Engineer: The target is hemerythrin from Coprothermobacter: MPAITWKEEYSVGIKTVDEQHKELFARINKLFDEIPKGSKDAVLEMLDFLQDYTIFHFNAEQDLMSRAKYPGLEEHKKQHEWFKEQIRSFQEEVQNKGVGVTLTVKLNKVLVDWLINHVTKTDIQYVPYVKQAGLSF

The starting minibinder is: QSSLEQFFRLLMRLTAIYAAMKRENGGGPVDPEAAREMLKREAYRENPAFGRLFANITDEEVEELMELLDERAEEMRRRQ

Computed backbone of the complex, before any changes:
Amino acid sequence: MPAITWKEEYSVGIKTVDEQHKELFARINKLFDEIPKGSKDAVLEMLDFLQDYTIFHFNAEQDLMSRAKYPGLEEHKKQHEWFKEQIRSFQEEVQNKGVGVTLTVKLNKVLVDWLINHVTKTDIQYVPYVKQAGLSF
Amino acid sequence: QSSLEQFFRLLMRLTAIYAAMKRENGGGPVDPEAAREMLKREAYRENPAFGRLFANITDEEVEELMELLDERAEEMRRRQ
Repeated sequence: MPAITWKEEYSVGIKTVDEQHKELFARINKLFDEIPKGSKDAVLEMLDFLQDYTIFHFNAEQDLMSRAKYPGLEEHKKQHEWFKEQIRSFQEEVQNKGVGVTLTVKLNKVLVDWLINHVTKTDIQYVPYVKQAGLSF
Repeated sequence: QSSLEQFFRLLMRLTAIYAAMKRENGGGPVDPEAAREMLKREAYRENPAFGRLFANITDEEVEELMELLDERAEEMRRRQ
């Protein structure tokens, strides 16, 4: 289970958002558990599983930001679109070439390094607005 | 120990070993076959399933991974 171990420093102080971030991390862990097993179809299934939750989570965050009138919403959306496009690009590469070493390194950089930075540095910026609007649950 | 945690640990070790190989080579290009053998050896040592992932690493993948490891090593030096 614990490859990206949830750490208290990843919390943004909003329970629903924290739970969704934990679920994202769990799905990334499942993807990486499948990679060394060598099944192209299993990795594609896990990438789909991850992408489905990513879309749900980003829509939920953007709804919170919109309702809170967070002024950085459009710039935040650009980062969300970039990440979703990275997952689509990974899906295409696995479909066409299977799972290789360099793809696995790229997956780690985007799905782990980028995402942790996004949560700890970018998501935290909307939190005061959501809390001030009374939307933090 | 999860696969992702083991993979991260492998990447850190590969970065350090590759940097040492470059220093021994005077900062010049590391022989791709020496890099290939190091990559395969260390991956297997970390987890035999990673050894299988690296077993058929292509020449193109070796070159790309060497570039990625150089980038990681430079980032680590810059932070120090």

All structures and binding effects here are computed predictions, not measurements.

The first step makes two swaps in the binder, S2->K and L53->Y. S2, in a loop, grazes target P2 and A3, while L53 in helix 3 rests on target G100. What happens?

Analyst: The pair underperforms in silico, so the start remains the working design. The model cannot place this variant reliably. Tyrosine may be too bulky at position 53, but neither swap is isolated.

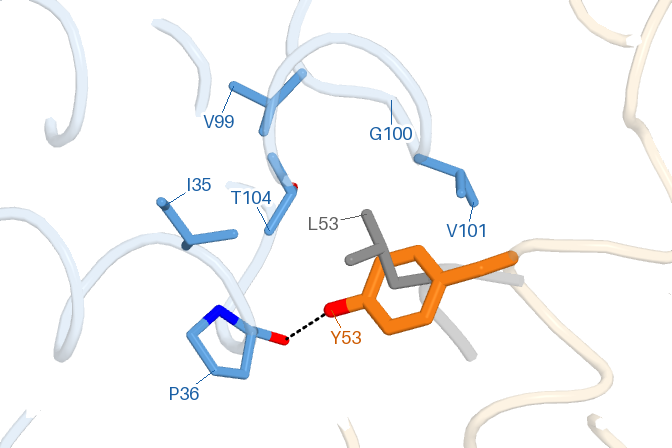
L53->Y near target P36, G100 and T104, with the old side chain gray, the new one orange and target residues blue. These views use one predicted model apiece and draw its polar contacts as dashes; the text goes by what most predictions agree on, which may be fewer bonds.

Engineer: What about L11->V? In helix 1, L11 lies against target V105 and N108.

Analyst: Predicted binding is about the same, and L11 stays. Valine only brushes target V105, so a smaller nonpolar side chain seems tolerable here.

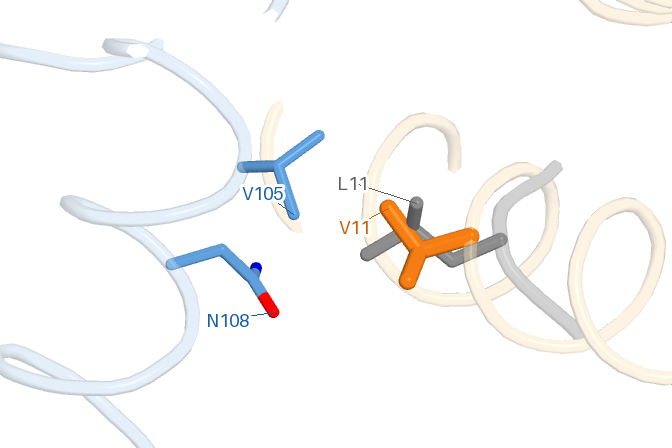
L11->V beside target V105 and N108.

Engineer: Next is F8->S, also in helix 1. F8 has no lasting contact with the target.

Analyst: This variant is more likely to bind, by the model, and becomes the working design. S8 hydrogen-bonds to target N108. Its small hydroxyl probably suits that amide better than an unengaged aromatic ring does.

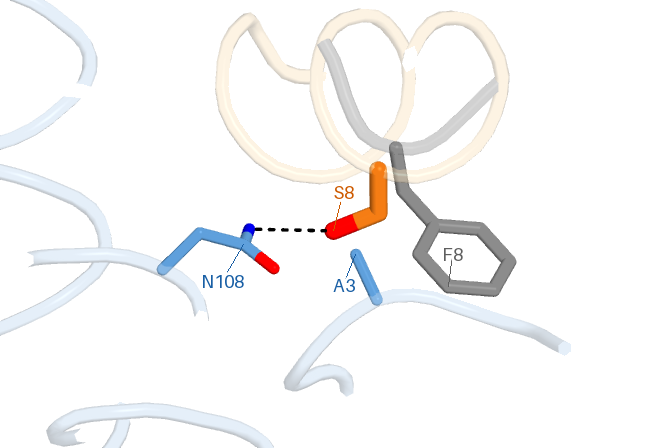
F8->S with target A3 and N108.

Engineer: And F7->K with L65->Y? F7 in helix 1 covers target T104, V105 and N108, and L65 in helix 4 meets target V105.

Analyst: They are predicted to destabilize the complex greatly, and both are dropped. No dependable bound arrangement emerges. Burying a charge where the ring sat could be costly, though the larger tyrosine may also interfere.

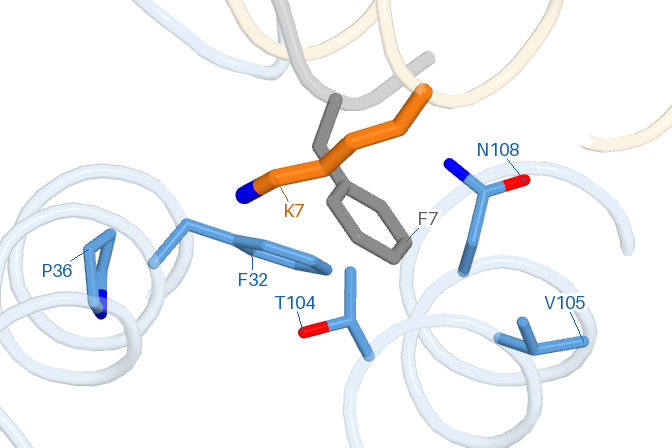
F7->K among target F32, T104, V105 and N108.

Engineer: Suppose that same F7 changes by F7->P, together with E61->K. In this comparison, E61 of helix 4 only skims target G100, V101 and T102.

Analyst: That underperforms badly in silico and is not kept. The binder's placement is again uncertain. Proline removes the aromatic ring and tends to break helices, a plausible cause, but the charge reversal could matter as well.

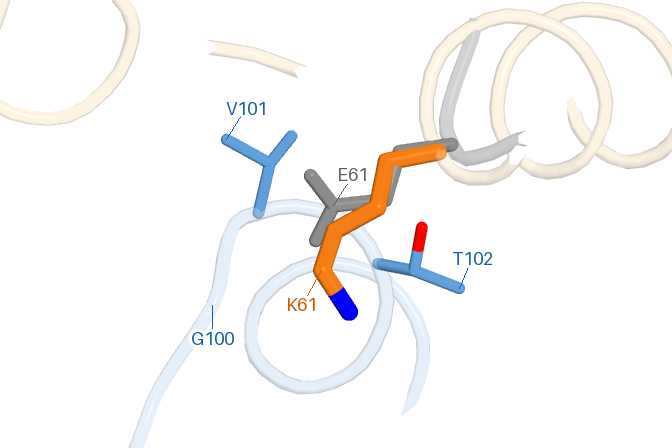
E61->K near target G100, V101 and T102, with the variant laid onto the earlier design's pose.

Engineer: How about F7->Y and L68->F? Both old residues touch target V105, L68 from helix 4, and F7 also meets target T104 and N108.

Analyst: By the model, this variant is less likely to bind, so the working design stands. Y7 contacts target F32 and hydrogen-bonds to target T104 and the V105 backbone, while F68 stays on V105. However, binder S8 loses its bond to target N108, and binder L11 leaves target V105. The added bulk may displace useful neighbors.

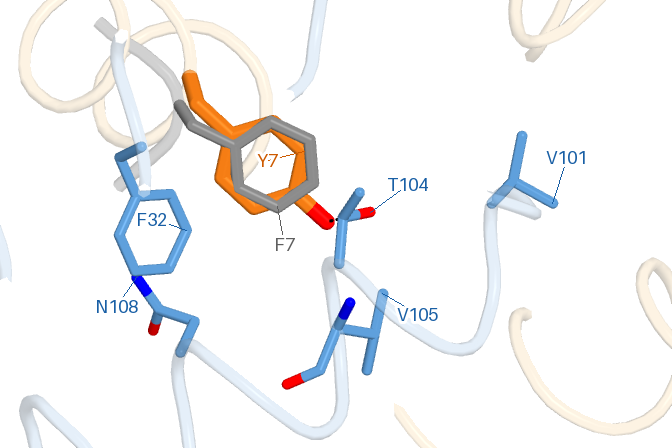
F7->Y with target F32, T104, V105 and N108.

Engineer: The next step pairs E5->D with R72->M. E5 in helix 1 touches target A3 and hydrogen-bonds to target T5. R72 in helix 4 forms a salt bridge with target D113.

Analyst: Together they outperform the working design in silico, and both carry forward. D5 hydrogen-bonds to the backbone of target A3, and M72 lies against target K109. Methionine may suit that lysine's hydrocarbon stem better than a like-charged arginine would, but the credit cannot be divided.

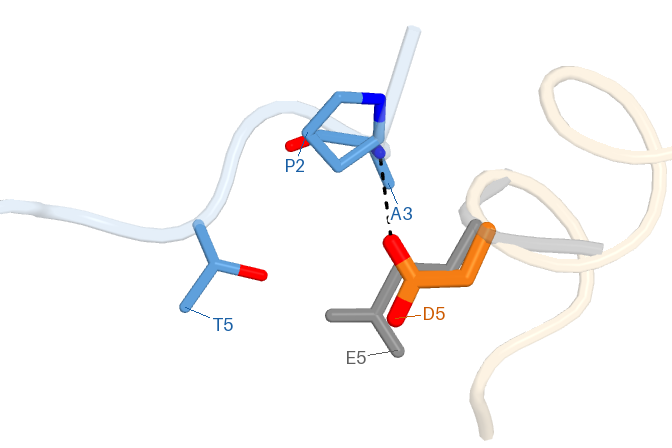
E5->D beside target P2, A3 and T5.

Engineer: What do Q1->R and E61->Q do? Q1, at the binder's tip, makes no consistent contact. E61 hydrogen-bonds to the backbone of target V101.

Analyst: They make binding far less likely, by the model, and are discarded. R1 remains unengaged, and Q61 rests on target T102 without the backbone bond. Binder E64 trades its hydrogen bond to target T102 for a salt bridge with target K106, and binder L65 picks up target V101 and T102. Losing the carboxylate at 61 is the likelier cause, though it is not isolated.

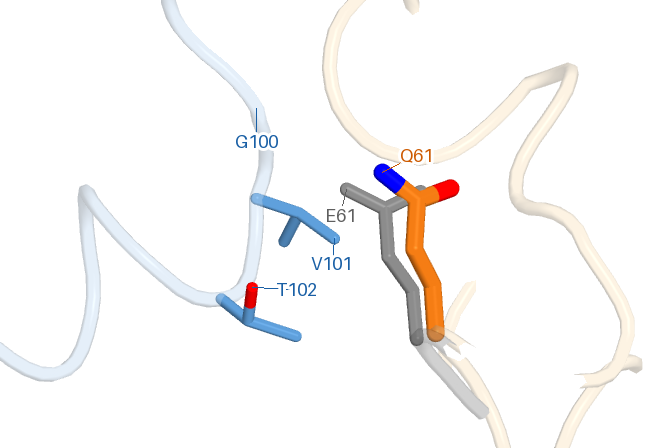
E61->Q with target G100, V101 and T102.

Engineer: Now take D5->I and E75->Q. D5 bonds to the backbone of target A3, and E75 in helix 4 has a salt bridge with target K109.

Analyst: The predicted stability of the complex hardly moves, and neither is adopted. I5 just grazes target T5, and Q75 has no persistent partner. Both lost interactions may be worth little, perhaps because water competes for them.

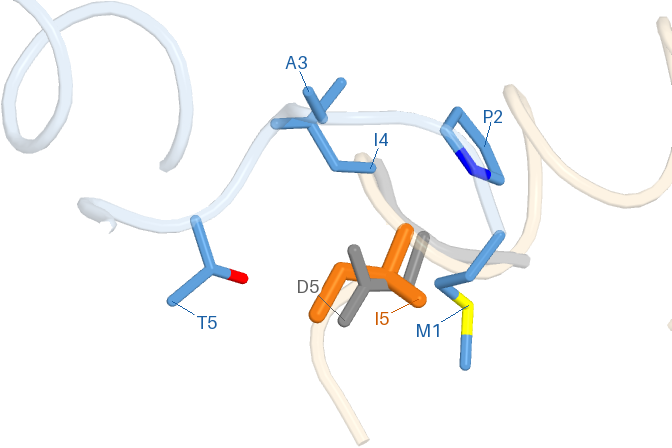
D5->I near target A3, I4 and T5.

Engineer: What about L4->K with F54->L? L4 in helix 1 nestles among target I4, N29, F32 and V112. F54 in helix 3 sits on target V101.

Analyst: The variant underperforms by a wide margin in silico and is set aside. There is no trustworthy pose to inspect. Lysine probably fits poorly in that mostly nonpolar site, and losing the ring at 54 may add to the cost.

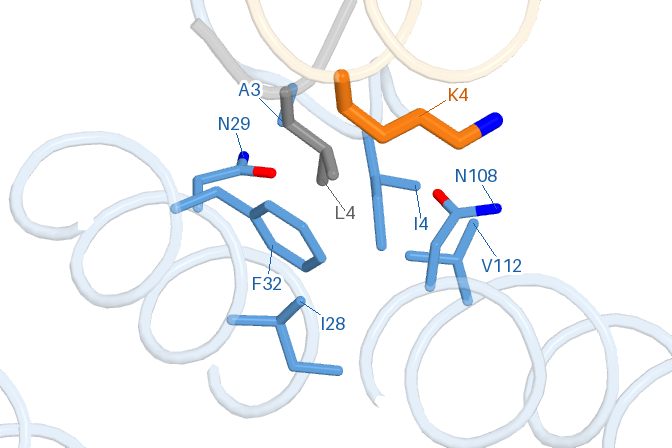
L4->K among target I4, N29, F32 and V112.

Engineer: And E61->K alone, replacing the glutamate that bonds to the backbone of target V101?

Analyst: It is predicted to destabilize the complex severely, so E61 stays. K61 touches and hydrogen-bonds to target T102 instead. Target V101 begins a helix, where free backbone NH groups generally favor a negative charge. That would explain why neither lysine nor glutamine appears to substitute.

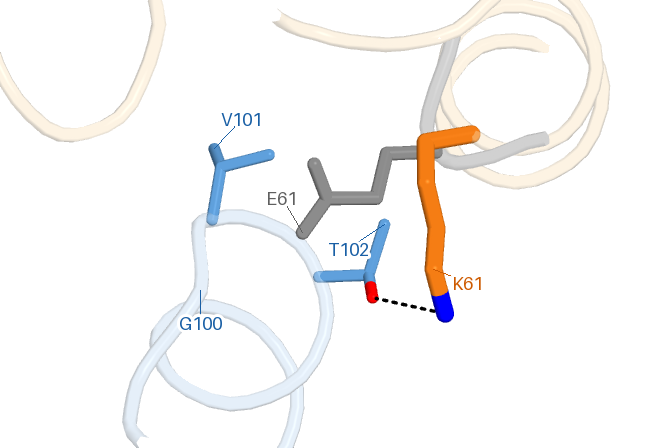
E61->K beside target G100, V101 and T102.

Engineer: Next comes M72->W. M72 currently leans on target K109.

Analyst: It performs about equally in silico, and the working design keeps methionine. W72 reaches target V105 as well as K109, but binder L68 loses its contact with V105. The gain and loss may cancel.

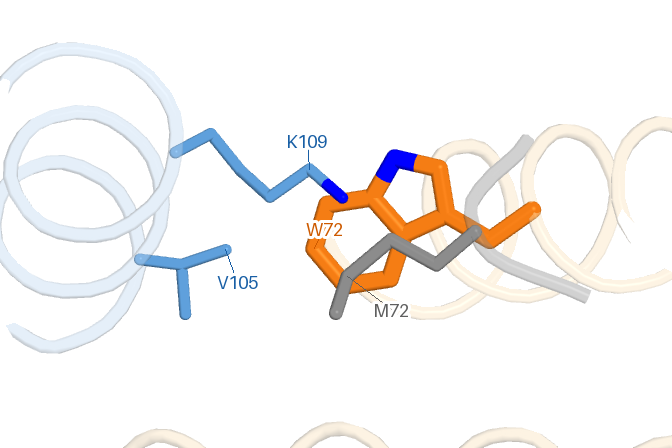
M72->W with target V105 and K109.

Engineer: What if D5->T accompanies E75->Q? The old residues again hold the target's A3 backbone and K109, respectively.

Analyst: Binding is about as likely as before, by the model, so nothing changes. Binder T5 lightly touches target I4 and T5, and Q75 brushes target K109. This again suggests that neither acid is essential.

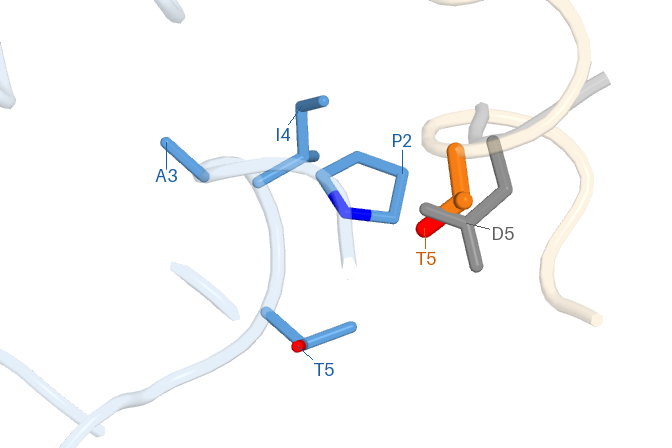
D5->T near target A3, I4 and T5.

Engineer: How does L11->S fare, given the leucine's contacts with target V105 and N108?

Analyst: It underperforms in silico, and L11 is retained. Serine scarcely reaches either residue. At target T102, binder E61 gains a backbone hydrogen bond while binder E64 loses its hydrogen bond. Since valine is tolerated with little contact, nonpolar character may matter more than reach at position 11.

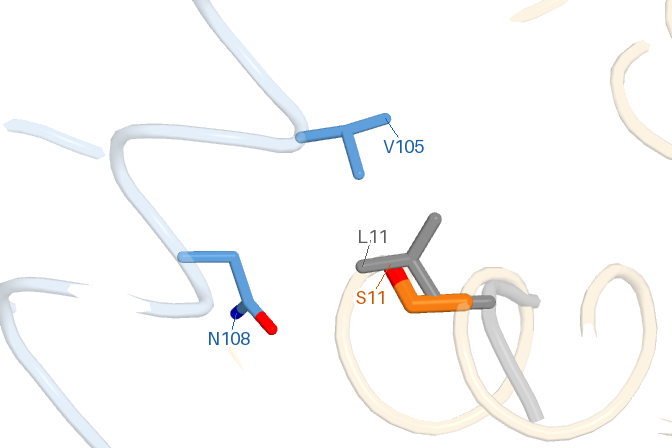
L11->S beside target V105 and N108.

Engineer: And L53->I? In the working design, L53 sits against target T104.

Analyst: The swap is predicted to destabilize the complex and is left out. I53 contacts target P36 and V101 instead. The two side chains are equal in size, so shape probably matters: isoleucine branches closer to the backbone.

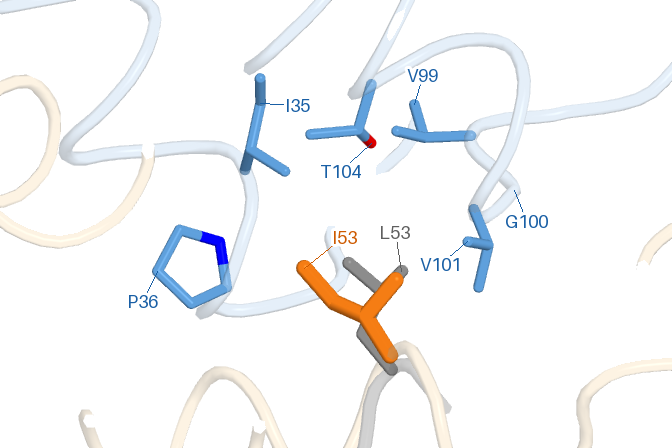
L53->I among target P36, V101 and T104.

Engineer: Consider S8->Y with F54->V. S8 hydrogen-bonds to target N108, and F54 presses on target V101.

Analyst: This variant is less likely to bind, by the model, and is not carried forward. Y8 meets target M1 in place of N108, while V54 still touches target V101. Binder L39, R52 and L53 gain contacts with target V101, P36 and I35, respectively. But L53 leaves target T104, and binder I57 and E61 lose their holds on target V101. The new contacts apparently fail to repay those lost, and either swap could be responsible.

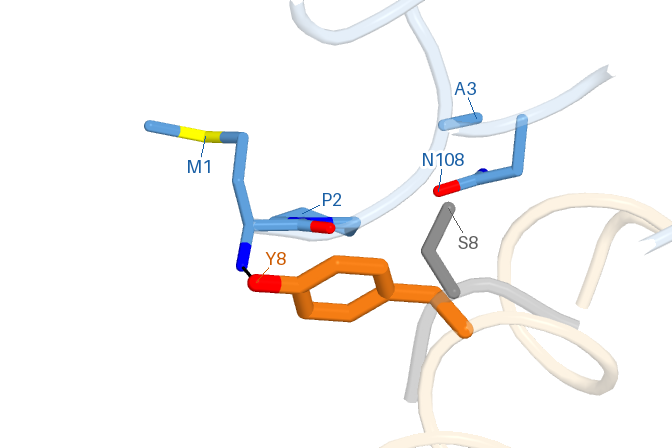
S8->Y with target M1, A3 and N108.

Engineer: What about L4->A with L68->M? L4 contacts target I4, N29, F32 and V112, and L68 contacts target V105.

Analyst: The pair strongly outperforms the working design in silico, and both are kept. A4 still touches target I4 and F32 and makes a backbone hydrogen bond to target N29. M68 stays on target V105. Binder D5 gains a bond to the target's I4 backbone, while binder R9 and E61 settle against target M1 and T102, respectively. Alanine may let helix 1 sit closer, and flexible methionine may fit better, but their effects are not separated.

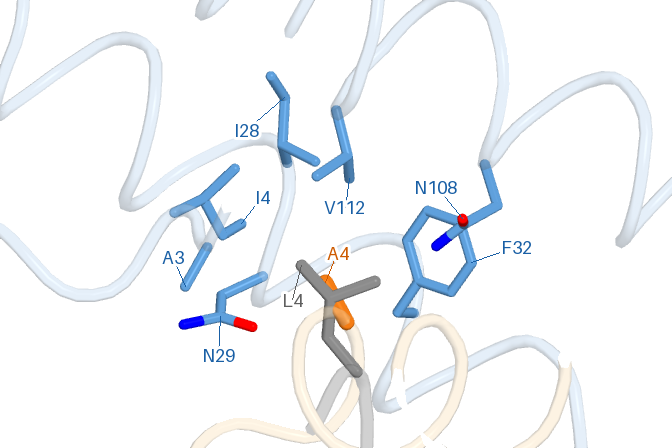
L4->A among target I4, N29, F32 and V112.

Engineer: Which design ranks highest overall?

Analyst: That one, carrying L4->A, E5->D, F8->S, L68->M and R72->M. By the model, it is far more likely to bind than the start, and its interface is confidently predicted. Its sequence is: QSSADQFSRLLMRLTAIYAAMKRENGGGPVDPEAAREMLKREAYRENPAFGRLFANITDEEVEELMEMLDEMAEEMRRRQ

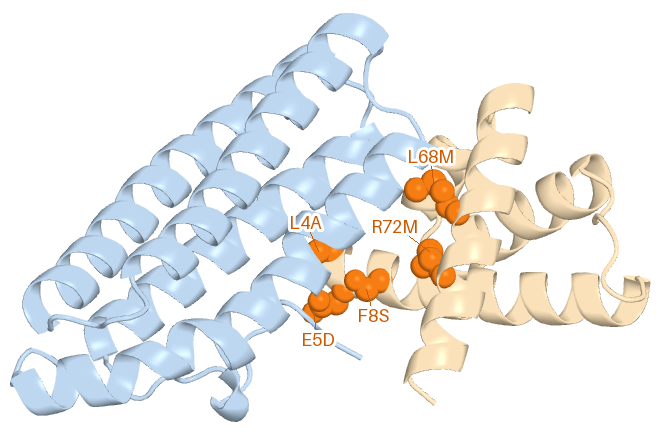
The whole final complex, with the target pale blue, the binder pale orange and side chains that differ from the start as orange spheres.

Engineer: So what does this target want from a binder?

Analyst: The predictions favor nonpolar cover over target F32, V101, T104 and V105, supplied by binder F7, L11, L53, F54, I57 and M68. They prefer leucine to isoleucine at 53 and accept leucine or valine at 11. Around that patch, they favor glutamate at 61 for the target's V101 backbone and serine at 8 for target N108. Alanine at 4 does well when paired with methionine at 68. Binder positions 5 and 75 look permissive, and 72 takes methionine or tryptophan.

The clearest things to avoid are lysine at 61 and serine at 11. On the weaker evidence of paired swaps, the predictions also disfavor glutamine at 61, lysine at 4, replacing F7 or F54, and aromatic bulk at 53 or 68.